The target is fumarylacetoacetase from Metazoa, possibly a single domain of it: MSFISIPKNCHFSYQNLPYGIFCSPNNLKPRPGVAIGNHVLDLSVIKHLFQGPLMKNVQDVFSEETLNRFMSLGKDCWHEARKTLKSLLSADNPILRDDVTLRSKAFVPLDTVTMHLPAKLVYK

The starting antibody Fv, with each chain numbered sequentially, is: VH: QVQLQQSGPELEKPGASVKISCKASGYDIDDLFINWVKQSHGKSLEWIGLILIFLALTSYNQKFRGKATLTVDKSSSTAYMDLLSLTSEDSAVYFCARYDFFERRDFYWGSGTPVTVSS VL: DIELTQSPAIMSASPGEKVTMTCSASSSIGYVHWYQQKSGTSPKRWIYDTSNLDSGVPGRFSGSGSGNSYSLTISSVEAEDDATYYCQQTHHSPRTFGSGTKVEIK

Backbone model:
């Protein structure tokens, strides 16, 4: 369960968390994000929270304009990043939930962005 | 079974500092929140804060910012709480409690560490 | 901070009686947890997410409520239920506990 409200029948559930590249009206730089509910979580804003042993020294992959370098890190890094995201988005975890300033910067309404999922949109 | 072993009772003077340990045994503690809770004699429970072991990230009750510092040593599976600038109001039993936020089960409390601050 | 007010502060009951205690929040929350603490021991989580019994909790216990009003009920108290019961909210930081309801079994 996440502290982000997820509409019924939404594809972007807490269990799914698809990665993509997005830009927004206030920041046209393409950057990595994760779809959850009606929002995109801007990974460039929260990259400093990826403090697990594999990701802590490569957080800058979330400042890039593609997911190519992140995808090249391998499955152990992807698993750790997913574990971090599931932790931070959990309803019981106050670290991101209750940081009002960070939360307001990190979550962007999905209906205001252009978002591309790397395997489904860019190559299909 | 998972157990939380807390350090023993502390007797300190005003102005001193104390470091309380909470050692988890029985498995990898990476997926755990370690909560810290104060219980003063004859009073209710107060949440001090928590530490997410995997990320070493913390969340504090604002009342305890500057009083308590939460840390973890992953190699020994031990969480620590430092209490600074002790006063008689810090005399209490301090509990650590673990919660697995992925399983949302197996919530266990340590046995408690009494701290007495006397003049 | 969300204040949790528990009522009554102290109650007495005879074995077999039904008892109900309440936990009232100063503003709306999503759920509460309940803890049992016997004298000289650590608290134990008893009921989580308002109505779910933790492992090993007898079926005579139940929890209910929503918004800012929650309750714990013991359908038929037994001597081993002599304890103090605390509610807790974790919906907003700081996490807060109620002042407790002490149940004395005669």
């Amino acid at each position: 369960m996440s502290f982000i409200s997820i509409p019924k029948n939404c594809h972007f559930s807490y269990q799914n968390l698809p990665y993509g590249i997005f830009c927004s009206p206030n920041n046209l730089k393409p950057r990595p994000g994760v779809a959850i509910g009606n929002h995109v979580l801007d990974l460039s804003v929260i990259k400093h929270l990826f403090q697990g042993p594999l990701m802590k020294n490569v957080q800058d992959v979330f400042s890039e304009e593609t997911l190519n370098r992140f995808m090249s890190l391998g499955k152990d890094c992807w698993h750790e990043a997913r574990k971090t995201l599931k932790s931070l988005l959990s309803a019981d975890n106050p670290i991101l939930r209750d940081d009002v300033t960070l939360r307001s910067k990190a979550f962007v309404p999905l209906d205001t962005v252009t978002m591309h999922l790397p395997a489904k949109l860019v190559y299909k | 079974q998972v157990q939380l072993q807390q350090s023993g009772p502390e007797l300190e003077k005003p102005g001193a500092s104390v470091k309380i340990s909470c050692k988890a045994s029985g498995y990898d503690i990476d997926d755990l929140f370690i909560n810290w809770v104060k219980q003063s004699h004859g009073k209710s429970l107060e949440w001090i804060g928590l530490i997410l072991i995997f990320l070493a990230l913390t969340s504090y009750n604002q009342k305890f910012r500057g009083k308590a510092t939460l840390t973890v040593d992953k190699s020994s599976s031990t969480a620590y709480m430092d209490l600074l600038s002790l006063t008689s109001e810090d005399s209490a039993v301090y509990f650590c409690a673990r919660y697995d936020f992925f399983e949302r089960r197996d919530f266990y409390w340590g046995s408690g560490t009494p701290v007495t601050v006397s003049s | 901070d969300i204040e949790l007010t528990q009522s009554p502060a102290i109650m007495s009951a005879s074995p077999g009686e039904k008892v109900t205690m309440t936990c009232s929040a100063s503003s709306s929350i999503g759920y509460v947890h309940w803890y049992q603490q016997k004298s000289g021991t650590s608290p134990k989580r008893w009921i989580y997410d308002t109505s779910n019994l933790d492992s090993g909790v007898p079926g005579r216990f139940s929890g209910s409520g929503s918004g800012n009003s929650y309750s714990l009920t013991i359908s038929s108290v037994e001597a081993e239920d002599d304890a103090t019961y605390y509610c807790q909210q974790t919906h907003h930081s700081p996490r807060t506990f109620g002042s407790g309801t002490k149940v004395e079994i005669k």

All structures and outcomes here are computed, not measured, with each predicted complex judged at its binding interface.

The first candidate pairs H:F102E in the heavy chain's CDR-H3 with L:T90I in the light chain's CDR-L3, and it scores above the start. The glutamate gives up the phenylalanine's contacts with K83 and K86 (target residues carry no prefix). The isoleucine keeps a backbone hydrogen bond to R97 and adds packing against D92, as does H:R104. A closer fit around D92 may outweigh the lost ring. This candidate becomes the incumbent, the design on which new replacements are made and judged.

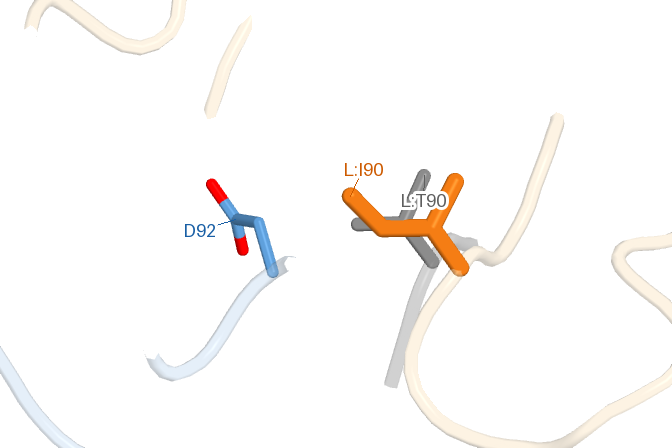
L:T90I is shown beside D92, with the old side chain gray, the new one orange and the target blue. Throughout, dashed lines are the polar contacts of just the one model drawn; the text goes by what most predictions agree on, which may be fewer bonds.

Combining H:L55N in CDR-H2 with L:H91D and L:R95K in CDR-L3 ranks far worse. The asparagine keeps Q51 but loses T84, and the lysine loses the arginine's hydrogen bond to the D92 backbone. L:D91 preserves the backbone bond to R97. A new salt bridge from H:E102 to K86 apparently cannot offset the losses.

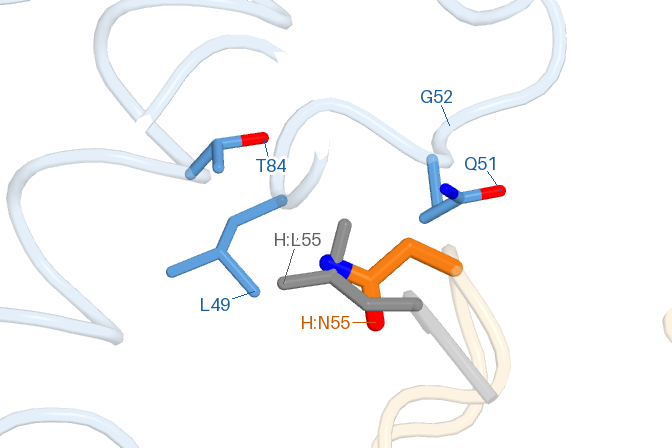
H:L55N is shown among L49, Q51, G52 and T84.

H:T58M in CDR-H2 and L:H92F in CDR-L3 are together expected to reduce affinity sharply. Before and after, the former position only grazes I95, and the latter R97 and D98. H:R104 stops packing against D92, but the contacts do little to explain so large a drop.

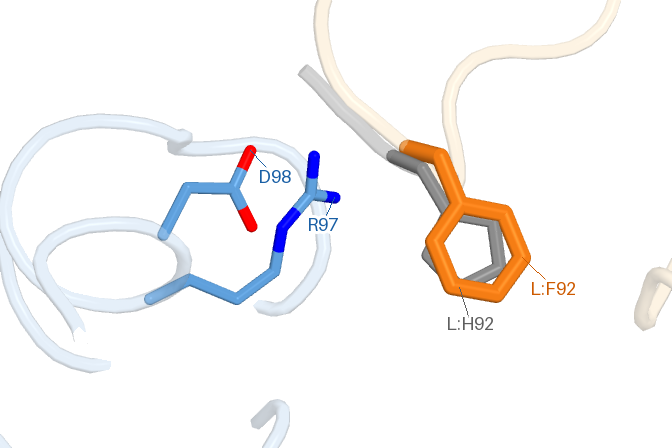
L:H92F appears beside R97 and D98.

With H:L55N and L:R95K alone, the candidate scores far below the incumbent. This time the lysine keeps the bond to D92, yet H:N55 again loses T84, and nearby H:L57 slides from L49 and I95 to Q51. Suspicion falls on the asparagine, a polar side chain where leucine offers a nonpolar surface.

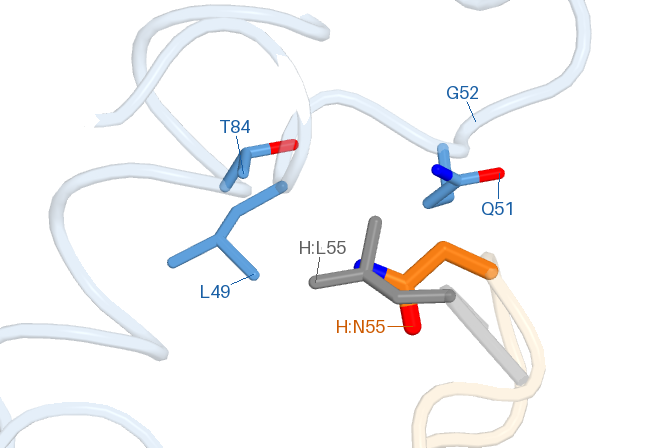
H:L55N is drawn with L49, Q51, G52 and T84.

Next come H:S59N in CDR-H2, H:Y99K in CDR-H3 and L:R95N, which are expected to hurt badly. H:N59 still rests on P94, and H:K99 makes a salt bridge with D92. However, the short L:N95 no longer reaches the D92 backbone, and L:S93 loses a hydrogen bond to D98. A new charge pair seems a poor trade for these CDR-L3 bonds.

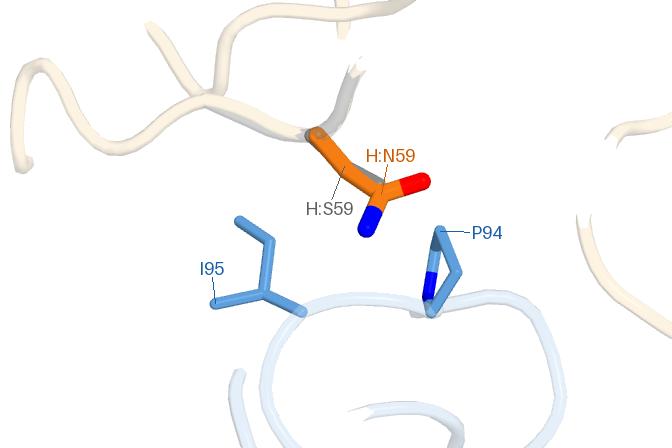
H:S59N is shown near P94 and I95.

A candidate carrying H:F101L in CDR-H3, plus L:I90N and L:S93Y in CDR-L3, ranks worse. The leucine keeps S87 and also reaches D92, while L:N90 gives up its own packing there. The tyrosine lies against D98 without the serine's hydrogen bonds, so the light-chain losses are a plausible cause.

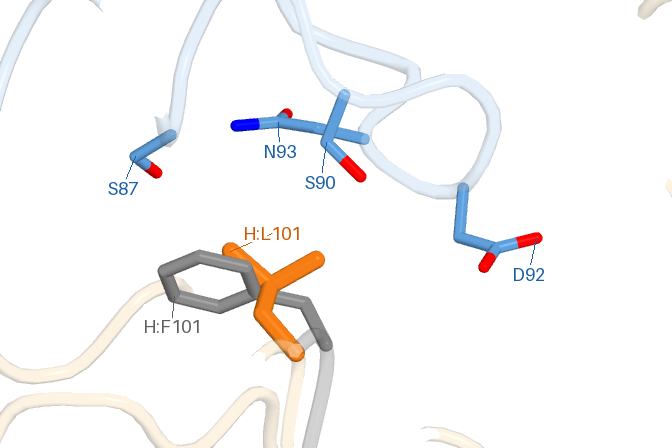
H:F101L appears with S87, S90, D92 and N93.

H:I34M in CDR-H1, H:L52V in CDR-H2 and L:H91D are jointly expected to enhance affinity. The contacts offer no clear reason: H:M34 has no stable target partner, the smaller valine draws back from I95, and L:D91 only brushes R97. H:F33 gains packing against D92 as H:R104 loses it, perhaps because the loops settle differently. All three replacements pass into the new incumbent.

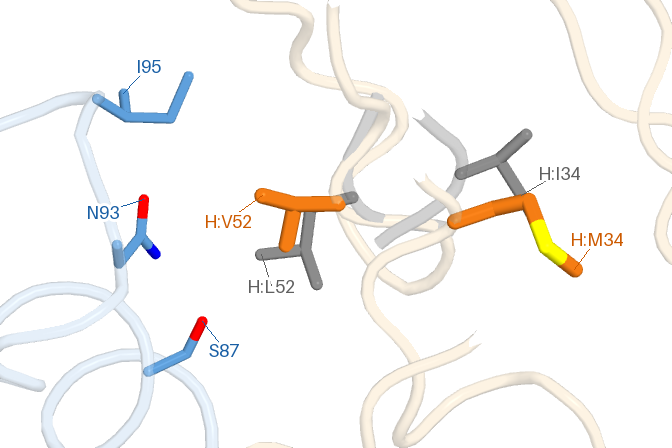
H:L52V and H:I34M are shown with S87, N93 and I95.

Introducing H:L57H in CDR-H2 with L:D91N scores far below this incumbent. The more polar histidine retains I95 but loses L49, suggesting that it suits this hydrophobic patch poorly, while L:N91 stays marginal. Elsewhere, H:L55 leaves T84, and D92 loses its hydrogen bond from H:Y99 and salt bridge from H:R104, though it gains a bridge to L:R95.

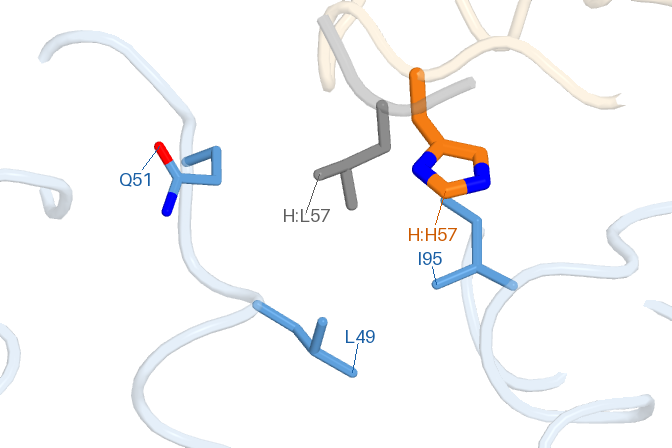
H:L57H is drawn beside L49, Q51 and I95.

The combination of H:L57F, H:E102Q and L:R95W ranks far worse. The antibody adopts another pose, with H:F57 against the target's L117 and P118, L:W95 against its L117 and L121, and H:Q102 bonded to the S72 backbone. The bulky rings may not fit the original site, so these new contacts should not be read as gains.

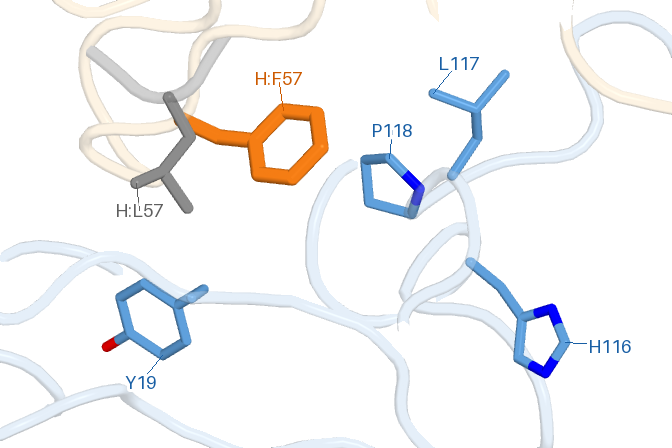
H:L57F is shown with the target's Y19, H116, L117 and P118, with the old binder laid onto the new pose.

H:E103N in CDR-H3, L:Y31F in CDR-L1 and L:R95K leave the ranking about level, and the incumbent stays. H:N103 makes no lasting contact. Lacking the hydroxyl, L:F31 loses its bond to D92 and meets M1 instead. The lysine maintains the bond to the D92 backbone, which suggests that it can stand in for arginine and strengthens the case against H:L55N.

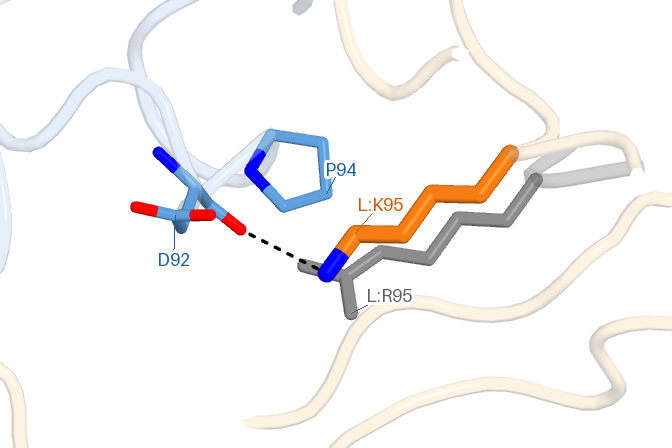
L:R95K appears beside D92 and P94.

Pairing H:L55Q with L:H92Q is expected to hurt. H:Q55 keeps Q51 and adds a hydrogen bond to the target's L49 backbone, but loses T84, just as asparagine does. L:Q92 remains peripheral. An amide pays a price for leaving water, and the new bond may not cover both that and the lost packing.

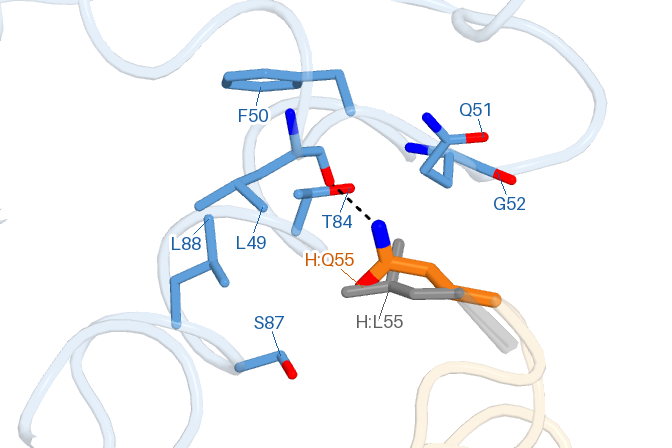
H:L55Q is shown with surrounding target residues including L49, Q51 and T84.

With H:F54R in CDR-H2 and L:S93Y, the candidate scores far below the incumbent. No reliable pose emerges, so only the old contacts can guide us. The phenylalanine spreads over G52, E80, K83 and T84, and the serine hydrogen-bonds to D98. Losing either the flat ring or the small polar side chain could be responsible.

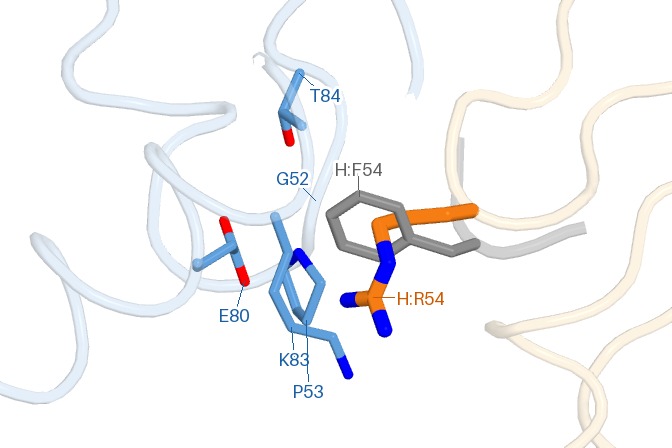
H:F54R is drawn with G52, P53, E80, K83 and T84.

H:F33L in CDR-H1, together with H:F54Y and H:E102L, ranks worse. The tyrosine gains P53 and a hydrogen bond to E80 but leaves T84, while H:L102 settles against K86. H:L33 keeps N93 and loses D92. Reduced coverage of D92 or T84 may outweigh the additions.

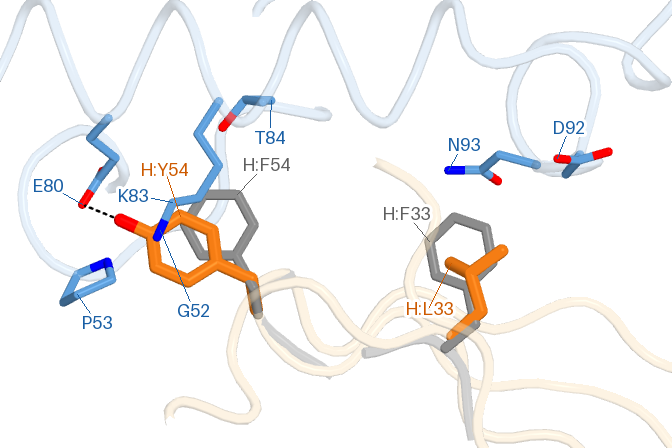
H:F54Y and H:F33L appear with target residues including E80, K83, T84, D92 and N93.

H:Y99V, L:N52K in CDR-L2 and L:R95K are together expected to help. Valine still touches D92 without the tyrosine's hydrogen bond, L:K95 keeps the bond to the D92 backbone, and L:K52 has no stable target contact. H:F33 extends to S87 and S90, while H:L57 loses I95 and L:S93 loses a bond to D98. The same H:F33 gain occurs in candidates that fare worse, so the contacts leave the cause open. The trio is carried forward as the incumbent.

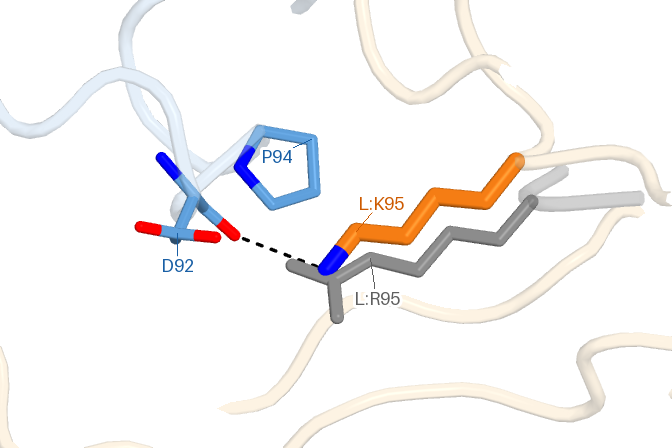
L:R95K is shown next to D92 and P94.

Making H:L50F in CDR-H2 alongside H:L55I and H:F101L is expected to reduce affinity greatly. The new ring spreads from P94 onto D92 and N93, possibly crowding H:V99, which loses D92. H:L101 keeps K83 and S87. H:I55 loses T84 despite being hydrophobic, hinting that leucine's shape matters as well as its chemistry.

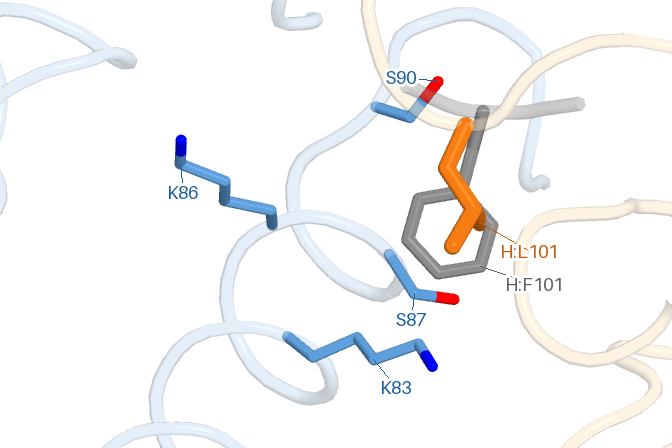
H:F101L is drawn among K83, K86, S87 and S90.

A candidate with H:L57F, H:F101H and L:D91W ranks far worse, and its placement on the target is uncertain. It enlarges the leucine lying against L49 and Q51, makes the ring on K83 and S87 more polar, and adds bulk near R97. Any of these could contribute, though both candidates containing H:L57F fail to hold the established pose.

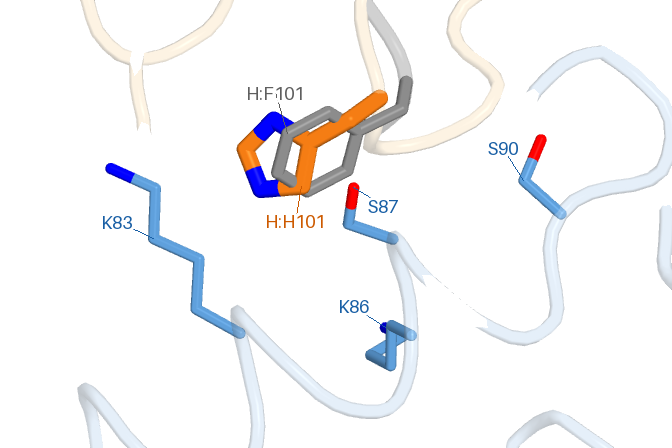
H:F101H appears among K83, K86, S87 and S90.

H:T58I with L:S93Y scores far below the incumbent and yields no trustworthy pose. H:T58 only skims I95, whereas L:S93 nestles against D98 and makes a backbone hydrogen bond to it. Tyrosine may be too large here, since every candidate carrying it does worse, but both replacements at H:T58 also accompany large drops.

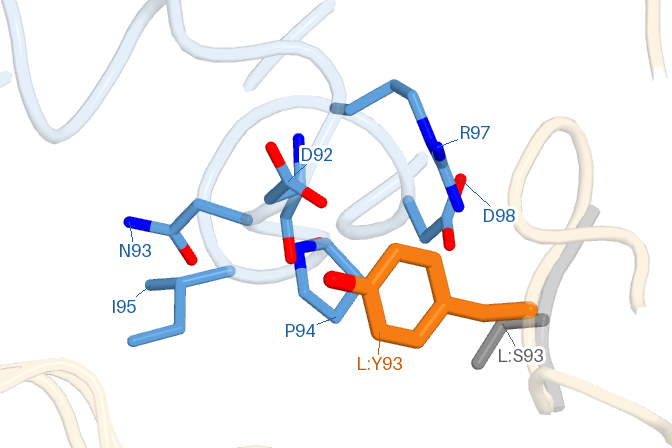
L:S93Y is shown near D92, P94, R97 and D98, with the variant laid onto the earlier design's pose.

The best design overall carries H:I34M, H:L52V, H:Y99V, H:F102E, L:N52K, L:T90I, L:H91D and L:R95K, and ranks far better than the start, with a confidently predicted interface. Its sequence is: VH: QVQLQQSGPELEKPGASVKISCKASGYDIDDLFMNWVKQSHGKSLEWIGLIVIFLALTSYNQKFRGKATLTVDKSSSTAYMDLLSLTSEDSAVYFCARVDFEERRDFYWGSGTPVTVSS VL: DIELTQSPAIMSASPGEKVTMTCSASSSIGYVHWYQQKSGTSPKRWIYDTSKLDSGVPGRFSGSGSGNSYSLTISSVEAEDDATYYCQQIDHSPKTFGSGTKVEIK

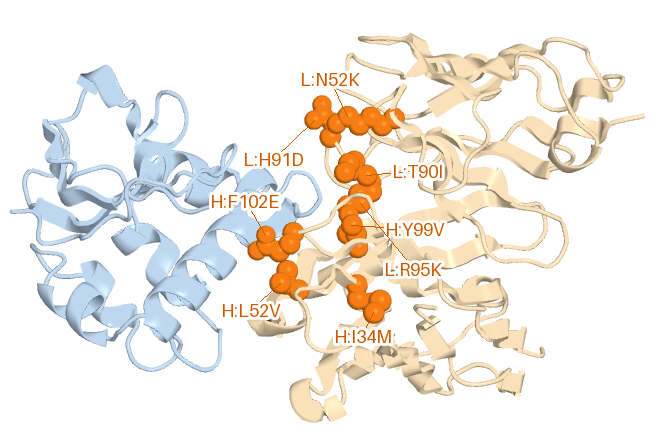
The whole final complex shows the target in pale blue, the binder in pale orange and the side chains that differ from the start as orange spheres.

Against this target, the predictions favor a hydrophobic CDR-H2 of well-matched shape: a flat ring at H:F54 over G52, K83 and T84, and leucines at H:L55 for Q51 and T84, H:L57 for L49 and Q51, and H:L50 for P94, which framework H:W47 also touches. They retain aromatic side chains at H:F33 and H:F101 around S87, and acidic ones at H:D31 and H:E102, which form salt bridges with K83 and K86 in the final model.

They also favor enclosing D92, with nonpolar packing from H:F33, H:V99 and L:I90, a salt bridge from H:R104, and a long, basic donor such as L:K95 for its backbone. CDR-L3 adds backbone hydrogen bonds from L:I90 to R97 and from the small L:S93 to D98.

Because replacements come in groups, each positional preference is an inference. With that caution, the predictions argue against polar or beta-branched residues at H:L55, rings at H:L50, H:L57 or L:S93, a short or aromatic side chain at L:K95, and assuming that a lightly touching position such as H:T58 is free to change.